Antibody design against the putative sporulation protein YqfC

This site on YqfC, from Eubacteriales, poses a problem of mixed chemistry. Its strands and adjoining loops place aromatic rings and isoleucines beside amides and charges, so an antibody must cover nonpolar surface without stranding polar groups. All structures and binding effects described here are computed, and none has been measured.

Target sequence: MLVFNMIRENISDNLKLPKEILLGASVLHVTGQYEIYIENYKNIIEYTDTLIKLQGKTCKMYITGKNLHIEYFNNEDMKIKGRFKNIEFV

Starting antibody Fv: VH: EVQLQQSGPELVKPGASVKVSCKASGYNIDRYKLYWVKQNHGESLEWIAYILAIQGLTFYNQKFQGKATVTLDKSSSTAFMHLNSLTSEDSAVYYCARYNSRHDFWGQGTLVTVSA VL: QAVVTQESALTTSPGETVTLTCRSSTGFVTGEVTVNWVQEKPDHLFSGLIGVGNKRQPGVPARFSGSLTGDKAVLTITGAQTEDEAIYFCALHYSTQYVFGGGTKLTVL

Folding the sequences together gives this model.
Amino acid sequence: MLVFNMIRENISDNLKLPKEILLGASVLHVTGQYEIYIENYKNIIEYTDTLIKLQGKTCKMYITGKNLHIEYFNNEDMKIKGRFKNIEFV
Amino acid sequence: EVQLQQSGPELVKPGASVKVSCKASGYNIDRYKLYWVKQNHGESLEWIAYILAIQGLTFYNQKFQGKATVTLDKSSSTAFMHLNSLTSEDSAVYYCARYNSRHDFWGQGTLVTVSA
Amino acid sequence: QAVVTQESALTTSPGETVTLTCRSSTGFVTGEVTVNWVQEKPDHLFSGLIGVGNKRQPGVPARFSGSLTGDKAVLTITGAQTEDEAIYFCALHYSTQYVFGGGTKLTVL
């Protein structure tokens, strides 16, 4: 937490690099209850149509809902669609 | 460059099995979904299954449960589809494809012919 | 299980605008579904056209565009060319299911 804040201040002053990438944090962009765009994930732990579990560098992310699918994934990001109910950071 | 190179045509007898290969190059096979698709004589397409290589997770079209088994060998970057108990209805062209909604790539197809 | 329906065949002329449609028997929940468009040219040459957010995939000509409305997906070819003669499949990804439409044969005369 403290290291994140110090790097954040330095980066915003001198560089345009996203601080999330520098700190290894996962970034979730949620649109309504239908779409989650995720950056900086490490691994897929579990994937069903009601539960998607992801491993990030700093935490796990448990996404629950109905009719879930991973639209795509690659080395850097993924997009999940469905009807989301809960996002839990573990 | 991304390429999916499939194995050559197969001529097999009814009741036999066949194993179709799909060798991936130019990308990390662990980070993408890979699909298997059947193209029927009428040119219609049916999704068979997809695999998420890093987890070994597979999802099957219910129609192909028990007929098809998909696997992946990470060390050779090669996906496989095994079809068992072949009948004439299994004669088709089979494709592997990388679908990620941003940039899809298709294999060249593998003709499987089940002789009567 | 959803059934995905497309026009079986359409005919157009070079320079014309043509629209291809894709419907699901269960209807679209546009926020919950992924729709892809795939082109098949002669000798089983498949290539992706439209993917995430109805965006053209790399190398796809600007005349191709996709849209998604409440009850259908639409592929539009603005100023069709003779090389656009092909079979066009839509594919629907909903839950863990993936379903192809029957394909539309486009003839450009």

Numbering runs sequentially along each chain, not by an antibody scheme. Each mutant is built on and compared with the incumbent, the best design so far. Substitutions made together share their outcome, and the explanations are inferences.

What happens with heavy-chain F59E and R102Q?

Result: The pair is predicted to impair binding severely, and the mutant cannot be placed reliably on the target. In the incumbent, F59 of CDR-H2 lies against target Y47, while R102 of CDR-H3 has no stable partner. A carboxylate is probably a poor replacement for that ring.

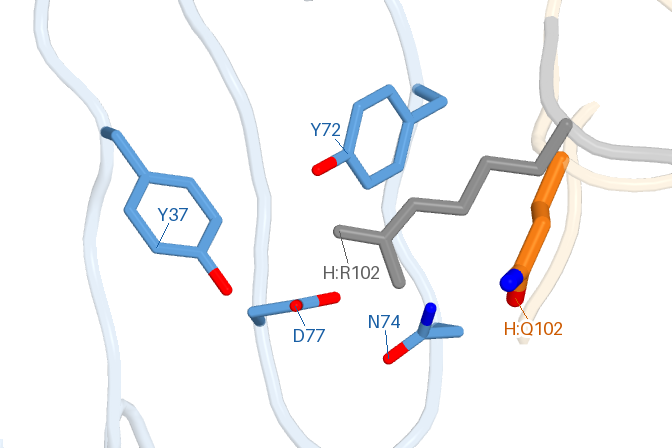
Heavy-chain R102Q, overlaid on the incumbent's pose near target Y72, N74 and D77, with the old side chain gray, the new one orange and the target blue. Here and below, any dashes link polar atoms that lie close in one sampled model; only those that persist from model to model count as bonds in the text.

How does heavy-chain Q55Y fare with light-chain V29M and V52E?

Result: The combination is predicted to be neutral, so the incumbent stays. In CDR-H2, Y55 trades glutamine's hydrogen bonds to target N43 and the I44 backbone for packing against N43, I44 and F73. In CDR-L2, E52 leaves target E71 and Y72 for a salt bridge with K79. Light-chain position 29 remains unengaged. Gains and losses may cancel.

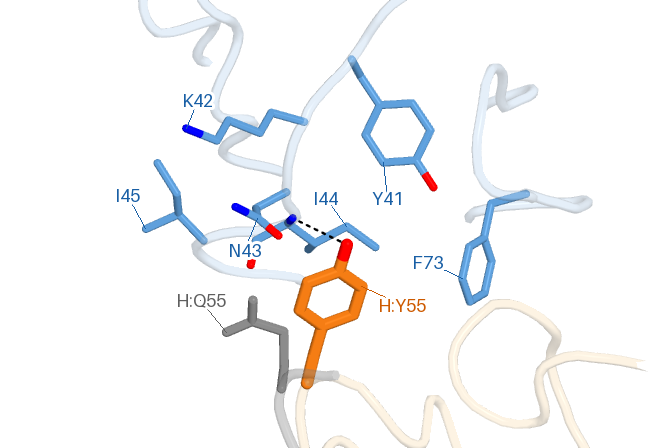
Heavy-chain Q55Y beside target N43, I44 and F73.

What about heavy-chain Q55F and S101H with light-chain Y94S?

Result: The predicted effect is strongly negative, with no dependable binding mode. Phenylalanine cannot make Q55's hydrogen bonds, though the previous mutant tolerated their loss. Histidine may crowd target Y72, where the small S101 sits, and serine probably falls short of target N67, which Y94 touches and hydrogen bonds.

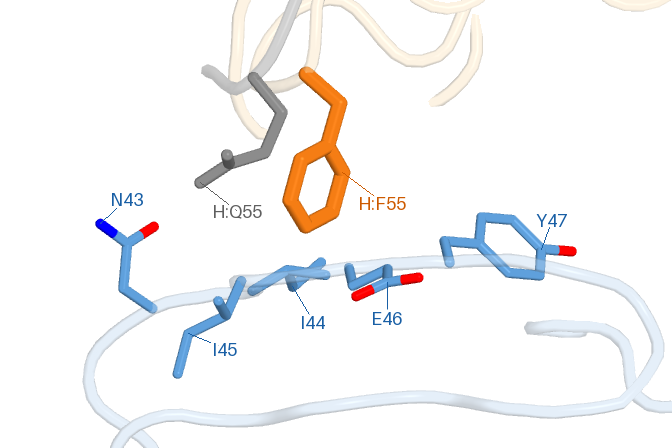
Heavy-chain Q55F with the target stretch from N43 to Y47.

What follows from heavy-chain R31K and light-chain H93R?

Result: This mutant underperforms badly in silico, and its position on the target is uncertain. R31 in CDR-H1 hydrogen bonds to target Y41 and N75 and the backbone of K42, N74 and N75. H93 in CDR-L3 rests against target H69 and bonds to it through its own backbone. Either contact could be disturbed, and this pair cannot show which matters.

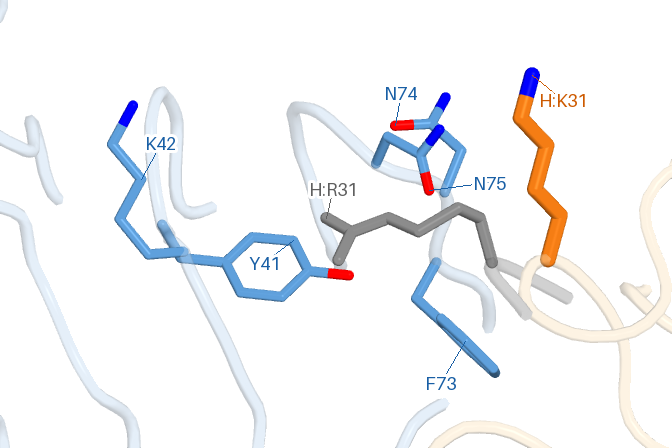
Heavy-chain R31K near target Y41, K42, N74 and N75.

What do heavy-chain K33R, L52S and L57N do?

Result: They are predicted to weaken binding sharply, leaving no trustworthy complex. K33 hydrogen bonds to the target I70 backbone and touches F73. Both leucines meet target Y47, and L52 also reaches F73. Serine and asparagine plausibly give these rings too little nonpolar cover.

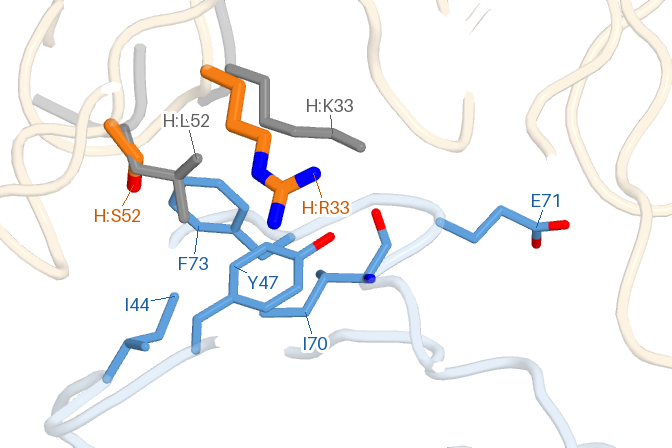
Heavy-chain K33R and L52S, overlaid on the incumbent's pose near target Y47, I70 and F73.

How do heavy-chain L52D and light-chain G31F compare?

Result: The pair is predicted to be highly deleterious, and no convincing orientation emerges. Aspartate would put a charge where leucine meets target Y47 and F73. G31 in CDR-L1 only grazes target Y34 and K81, and a phenyl ring may not fit there.

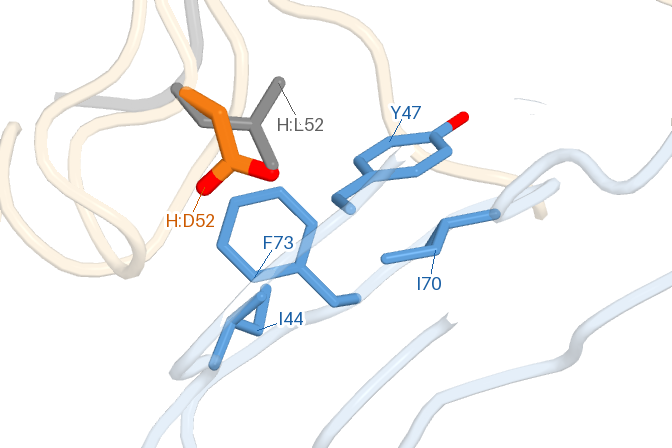
Heavy-chain L52D, overlaid on the incumbent's pose near target I44, Y47 and F73.

What comes of heavy-chain L52G with light-chain T34L and H93Y?

Result: The predicted effect is again strongly negative, with the binding mode unresolved. Glycine removes the side chain covering target Y47 and F73. Leucine lacks the hydroxyl with which T34 in CDR-L1 can hydrogen bond to target H69 and E71, and tyrosine adds bulk beside H69.

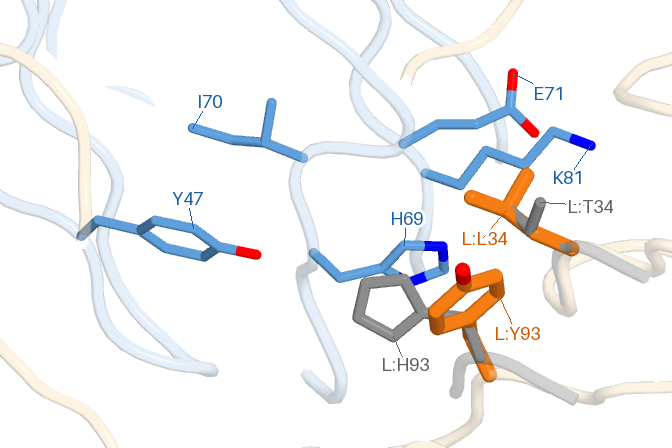
Light-chain T34L and H93Y, overlaid on the incumbent's pose near target H69, I70 and E71.

What is the effect of heavy-chain R31H, L52G and F59L?

Result: Together they are predicted to impair binding greatly, and the mutant finds no reliable placement. Histidine is probably too short for arginine's network around target Y41 and N75. The other substitutions both reduce the surface offered to target Y47.

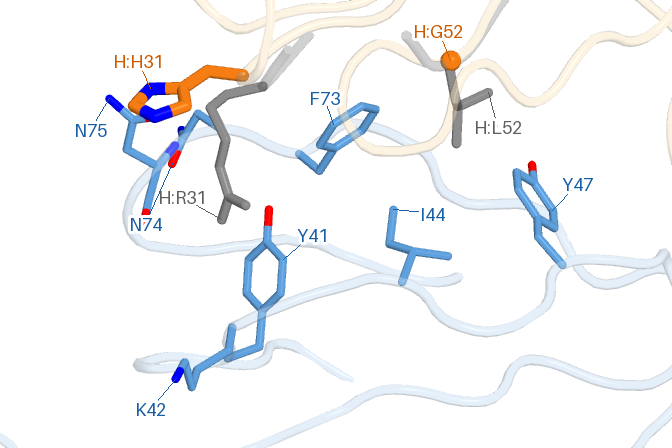
Heavy-chain R31H and L52G, overlaid on the incumbent's pose near target Y41, Y47, F73 and N75.

How do heavy-chain R31K and K33F perform?

Result: The pair is predicted to improve binding, and this mutant becomes the incumbent. F33 in CDR-H1 gives up lysine's hydrogen bond to the target I70 backbone but nestles against Y47, I70 and F73. Heavy-chain L52 now reaches target I44 too. Of arginine's partners, K31 keeps only target N75. An aromatic ring in this nonpolar cluster is the likelier source of the gain, and R31's wider network appears dispensable here.

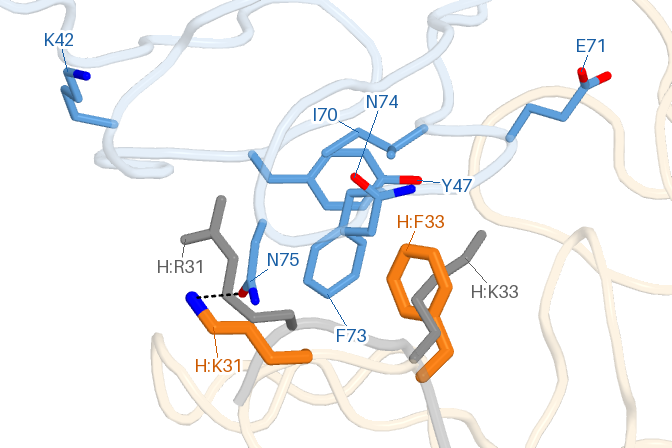
Heavy-chain R31K and K33F with target Y47, I70, F73 and N75.

What happens with heavy-chain K31L and F33L plus light-chain E32Y?

Result: The mutant falls far short of the incumbent in silico. L33 touches target F73 but loses Y47 and I70, and heavy-chain Y50 loses its hydrogen bond to Y47. L31 meets target N74 and N75 without lysine's hydrogen bond. Light-chain Y32 adds contact with target Y34 but forfeits the salt bridge to R83. Lost polar pairings and a less well filled cluster may both contribute.

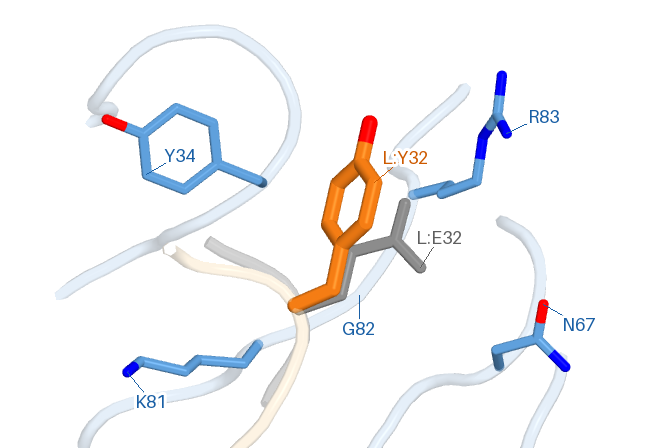
Light-chain E32Y near target Y34, G82 and R83.

What about heavy-chain Y50F and F59L with light-chain V52I?

Result: These conservative substitutions are predicted to weaken binding markedly. Without its hydroxyl, F50 in CDR-H2 loses the hydrogen bond to target Y47 and makes no lasting contact. L59 still touches Y47, and light-chain I52 keeps valine's partners, target E71 and Y72. The missing hydroxyl is the clearest suspect, although the smaller side chain at 59 may also matter.

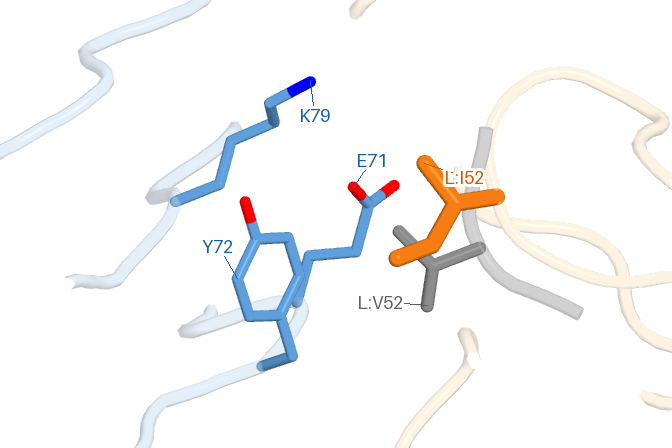
Light-chain V52I beside target E71, Y72 and K79.

What do heavy-chain Y32M, G56D and L57I bring?

Result: They are predicted to be beneficial and are carried into a new incumbent. Before and after, position 32 only brushes target F73, position 57 only brushes Y47, and position 56 has no steady partner. Heavy-chain K31 even loses its hydrogen bond to target N75. The contacts do not explain the gain.

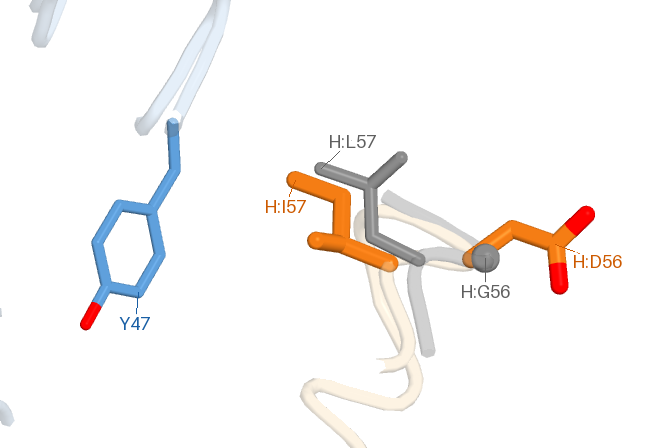
Heavy-chain L57I and G56D near target Y47.

How do heavy-chain L52M, Q55L and R102H fare?

Result: This mutant outperforms the incumbent in silico and replaces it. M52 keeps target Y47 and F73 and extends to I44. L55 gives up glutamine's hydrogen bond to target N43 and lies along I44, I45, E46 and Y47. Position 102 still has no stable contact. Flexible, nonpolar side chains in CDR-H2 seem to suit this strand, though neither substitution is tested alone.

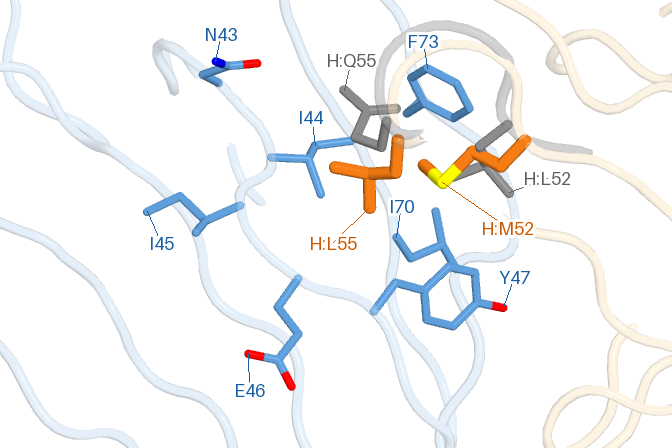
Heavy-chain L52M and Q55L with target I44 through Y47 and F73.

What follows from heavy-chain D30N and L55W with light-chain E32A?

Result: A large negative effect on binding is predicted. W55 shifts toward target Y41, N43 and F73, hydrogen bonding to N43 and keeping I44 but abandoning I45 through Y47. Heavy-chain F33 and Y50 also lose Y47, suggesting that the bulky indole unsettles the center of the interface. Heavy-chain position 30 still skims target F73, and light-chain position 32 still meets G82.

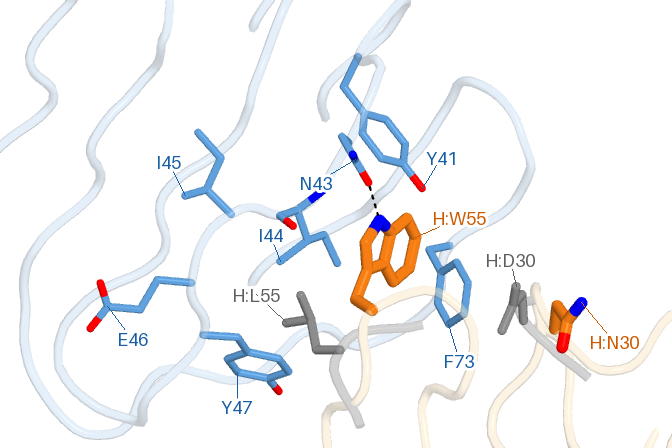
Heavy-chain L55W and D30N near target Y41, N43, I44 and F73.

What is the effect of heavy-chain K31Q, F33I and S101G?

Result: The set is predicted to be deleterious. Like leucine earlier, I33 retains target F73 but loses Y47 and I70, which suggests that the ring's reach matters. Q31 adds a hydrogen bond to the target N75 backbone. G101 largely lets go of target Y72, while neighboring heavy-chain Y99 and N100 pick up Y72 and N74, respectively.

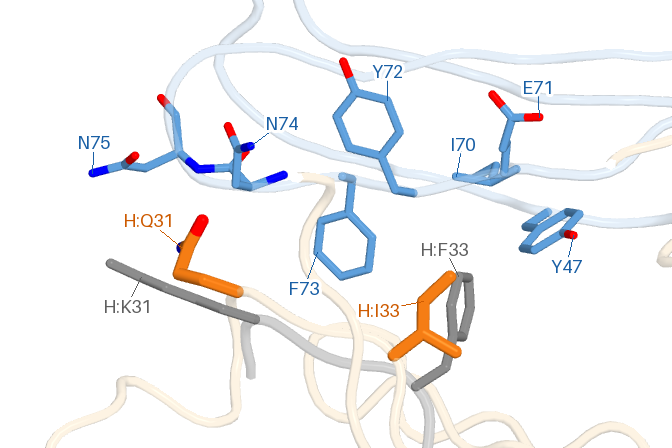
Heavy-chain F33I and K31Q with target Y47, I70, F73 and N75.

How does heavy-chain S101G perform with light-chain H93R?

Result: The mutant underperforms by a wide margin in silico. R93 still touches target H69 but exchanges the backbone hydrogen bond there for bonds to the backbone of I70 and E71. Heavy-chain Y50 and light-chain T96 both lose target Y47, and G101 again only grazes Y72. Arginine may gain its new bonds at the expense of the fit around Y47.

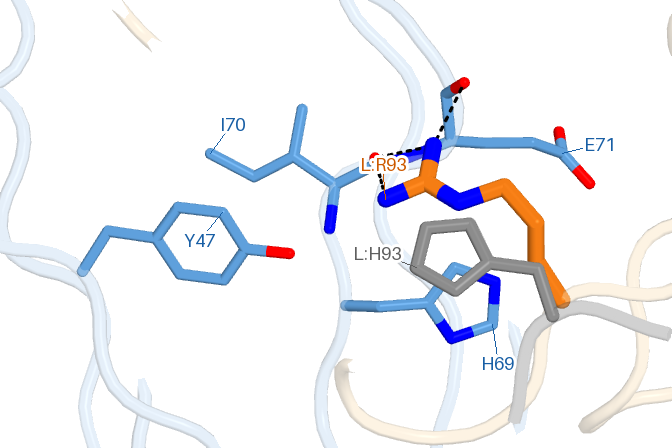
Light-chain H93R near target Y47, H69, I70 and E71.

What happens when light-chain Q97V joins heavy-chain S101G and light-chain H93R?

Result: This combination, too, is predicted to impair binding severely. Position 97 in CDR-L3 has no steady partner as glutamine or valine, and R93 and G101 behave as before. The same target Y47 contacts disappear, and light-chain T96 also loses target D49. Valine offers no apparent rescue.

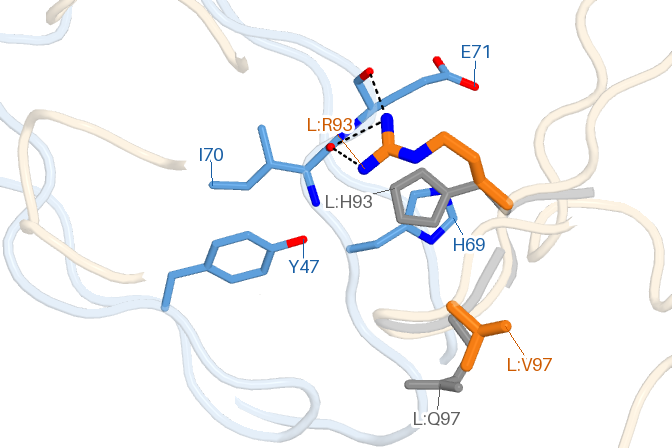
Light-chain H93R and Q97V near target Y47, H69 and E71.

The best design overall carries heavy-chain R31K, Y32M, K33F, L52M, Q55L, G56D, L57I and R102H, with the light chain unchanged. It far outperforms the starting antibody in silico, and its interface is modelled with confidence.

Final antibody Fv: VH: EVQLQQSGPELVKPGASVKVSCKASGYNIDKMFLYWVKQNHGESLEWIAYIMAILDITFYNQKFQGKATVTLDKSSSTAFMHLNSLTSEDSAVYYCARYNSHHDFWGQGTLVTVSA VL: QAVVTQESALTTSPGETVTLTCRSSTGFVTGEVTVNWVQEKPDHLFSGLIGVGNKRQPGVPARFSGSLTGDKAVLTITGAQTEDEAIYFCALHYSTQYVFGGGTKLTVL

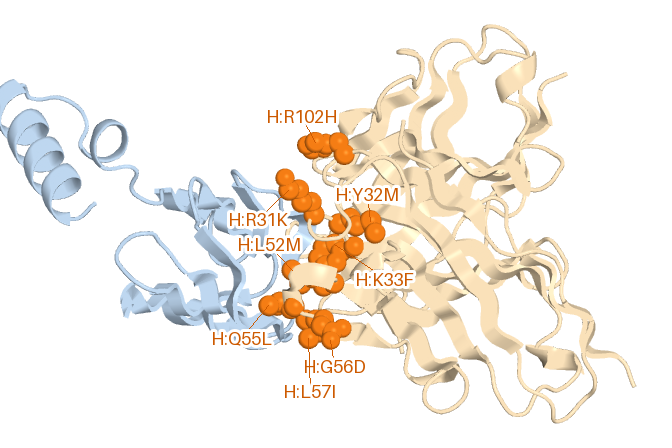
The final complex, with the target pale blue, the binder pale orange and the side chains that differ from the start as orange spheres.

The predictions favor nonpolar cover over target I44, Y47, I70 and F73. On the heavy chain, that means an aromatic ring at 33, methionine or leucine at 52 and leucine at 55, supported by I54, I57 and F59. They also favor the hydroxyl of heavy-chain Y50 paired with target Y47, and serine at heavy-chain 101 against target Y72. Along the more polar part of the site, they favor keeping light-chain T34 at target H69 and E71, H93 at H69, Y94 at N67 and S95 at D49.

Although no substitution is tested alone, the predictions argue against small or polar residues at heavy-chain 52, aliphatic replacements for heavy-chain F33, tryptophan at heavy-chain 55 and larger residues at light-chain 93. Above all, they favor keeping target Y47 well surrounded, even over gaining new hydrogen bonds elsewhere.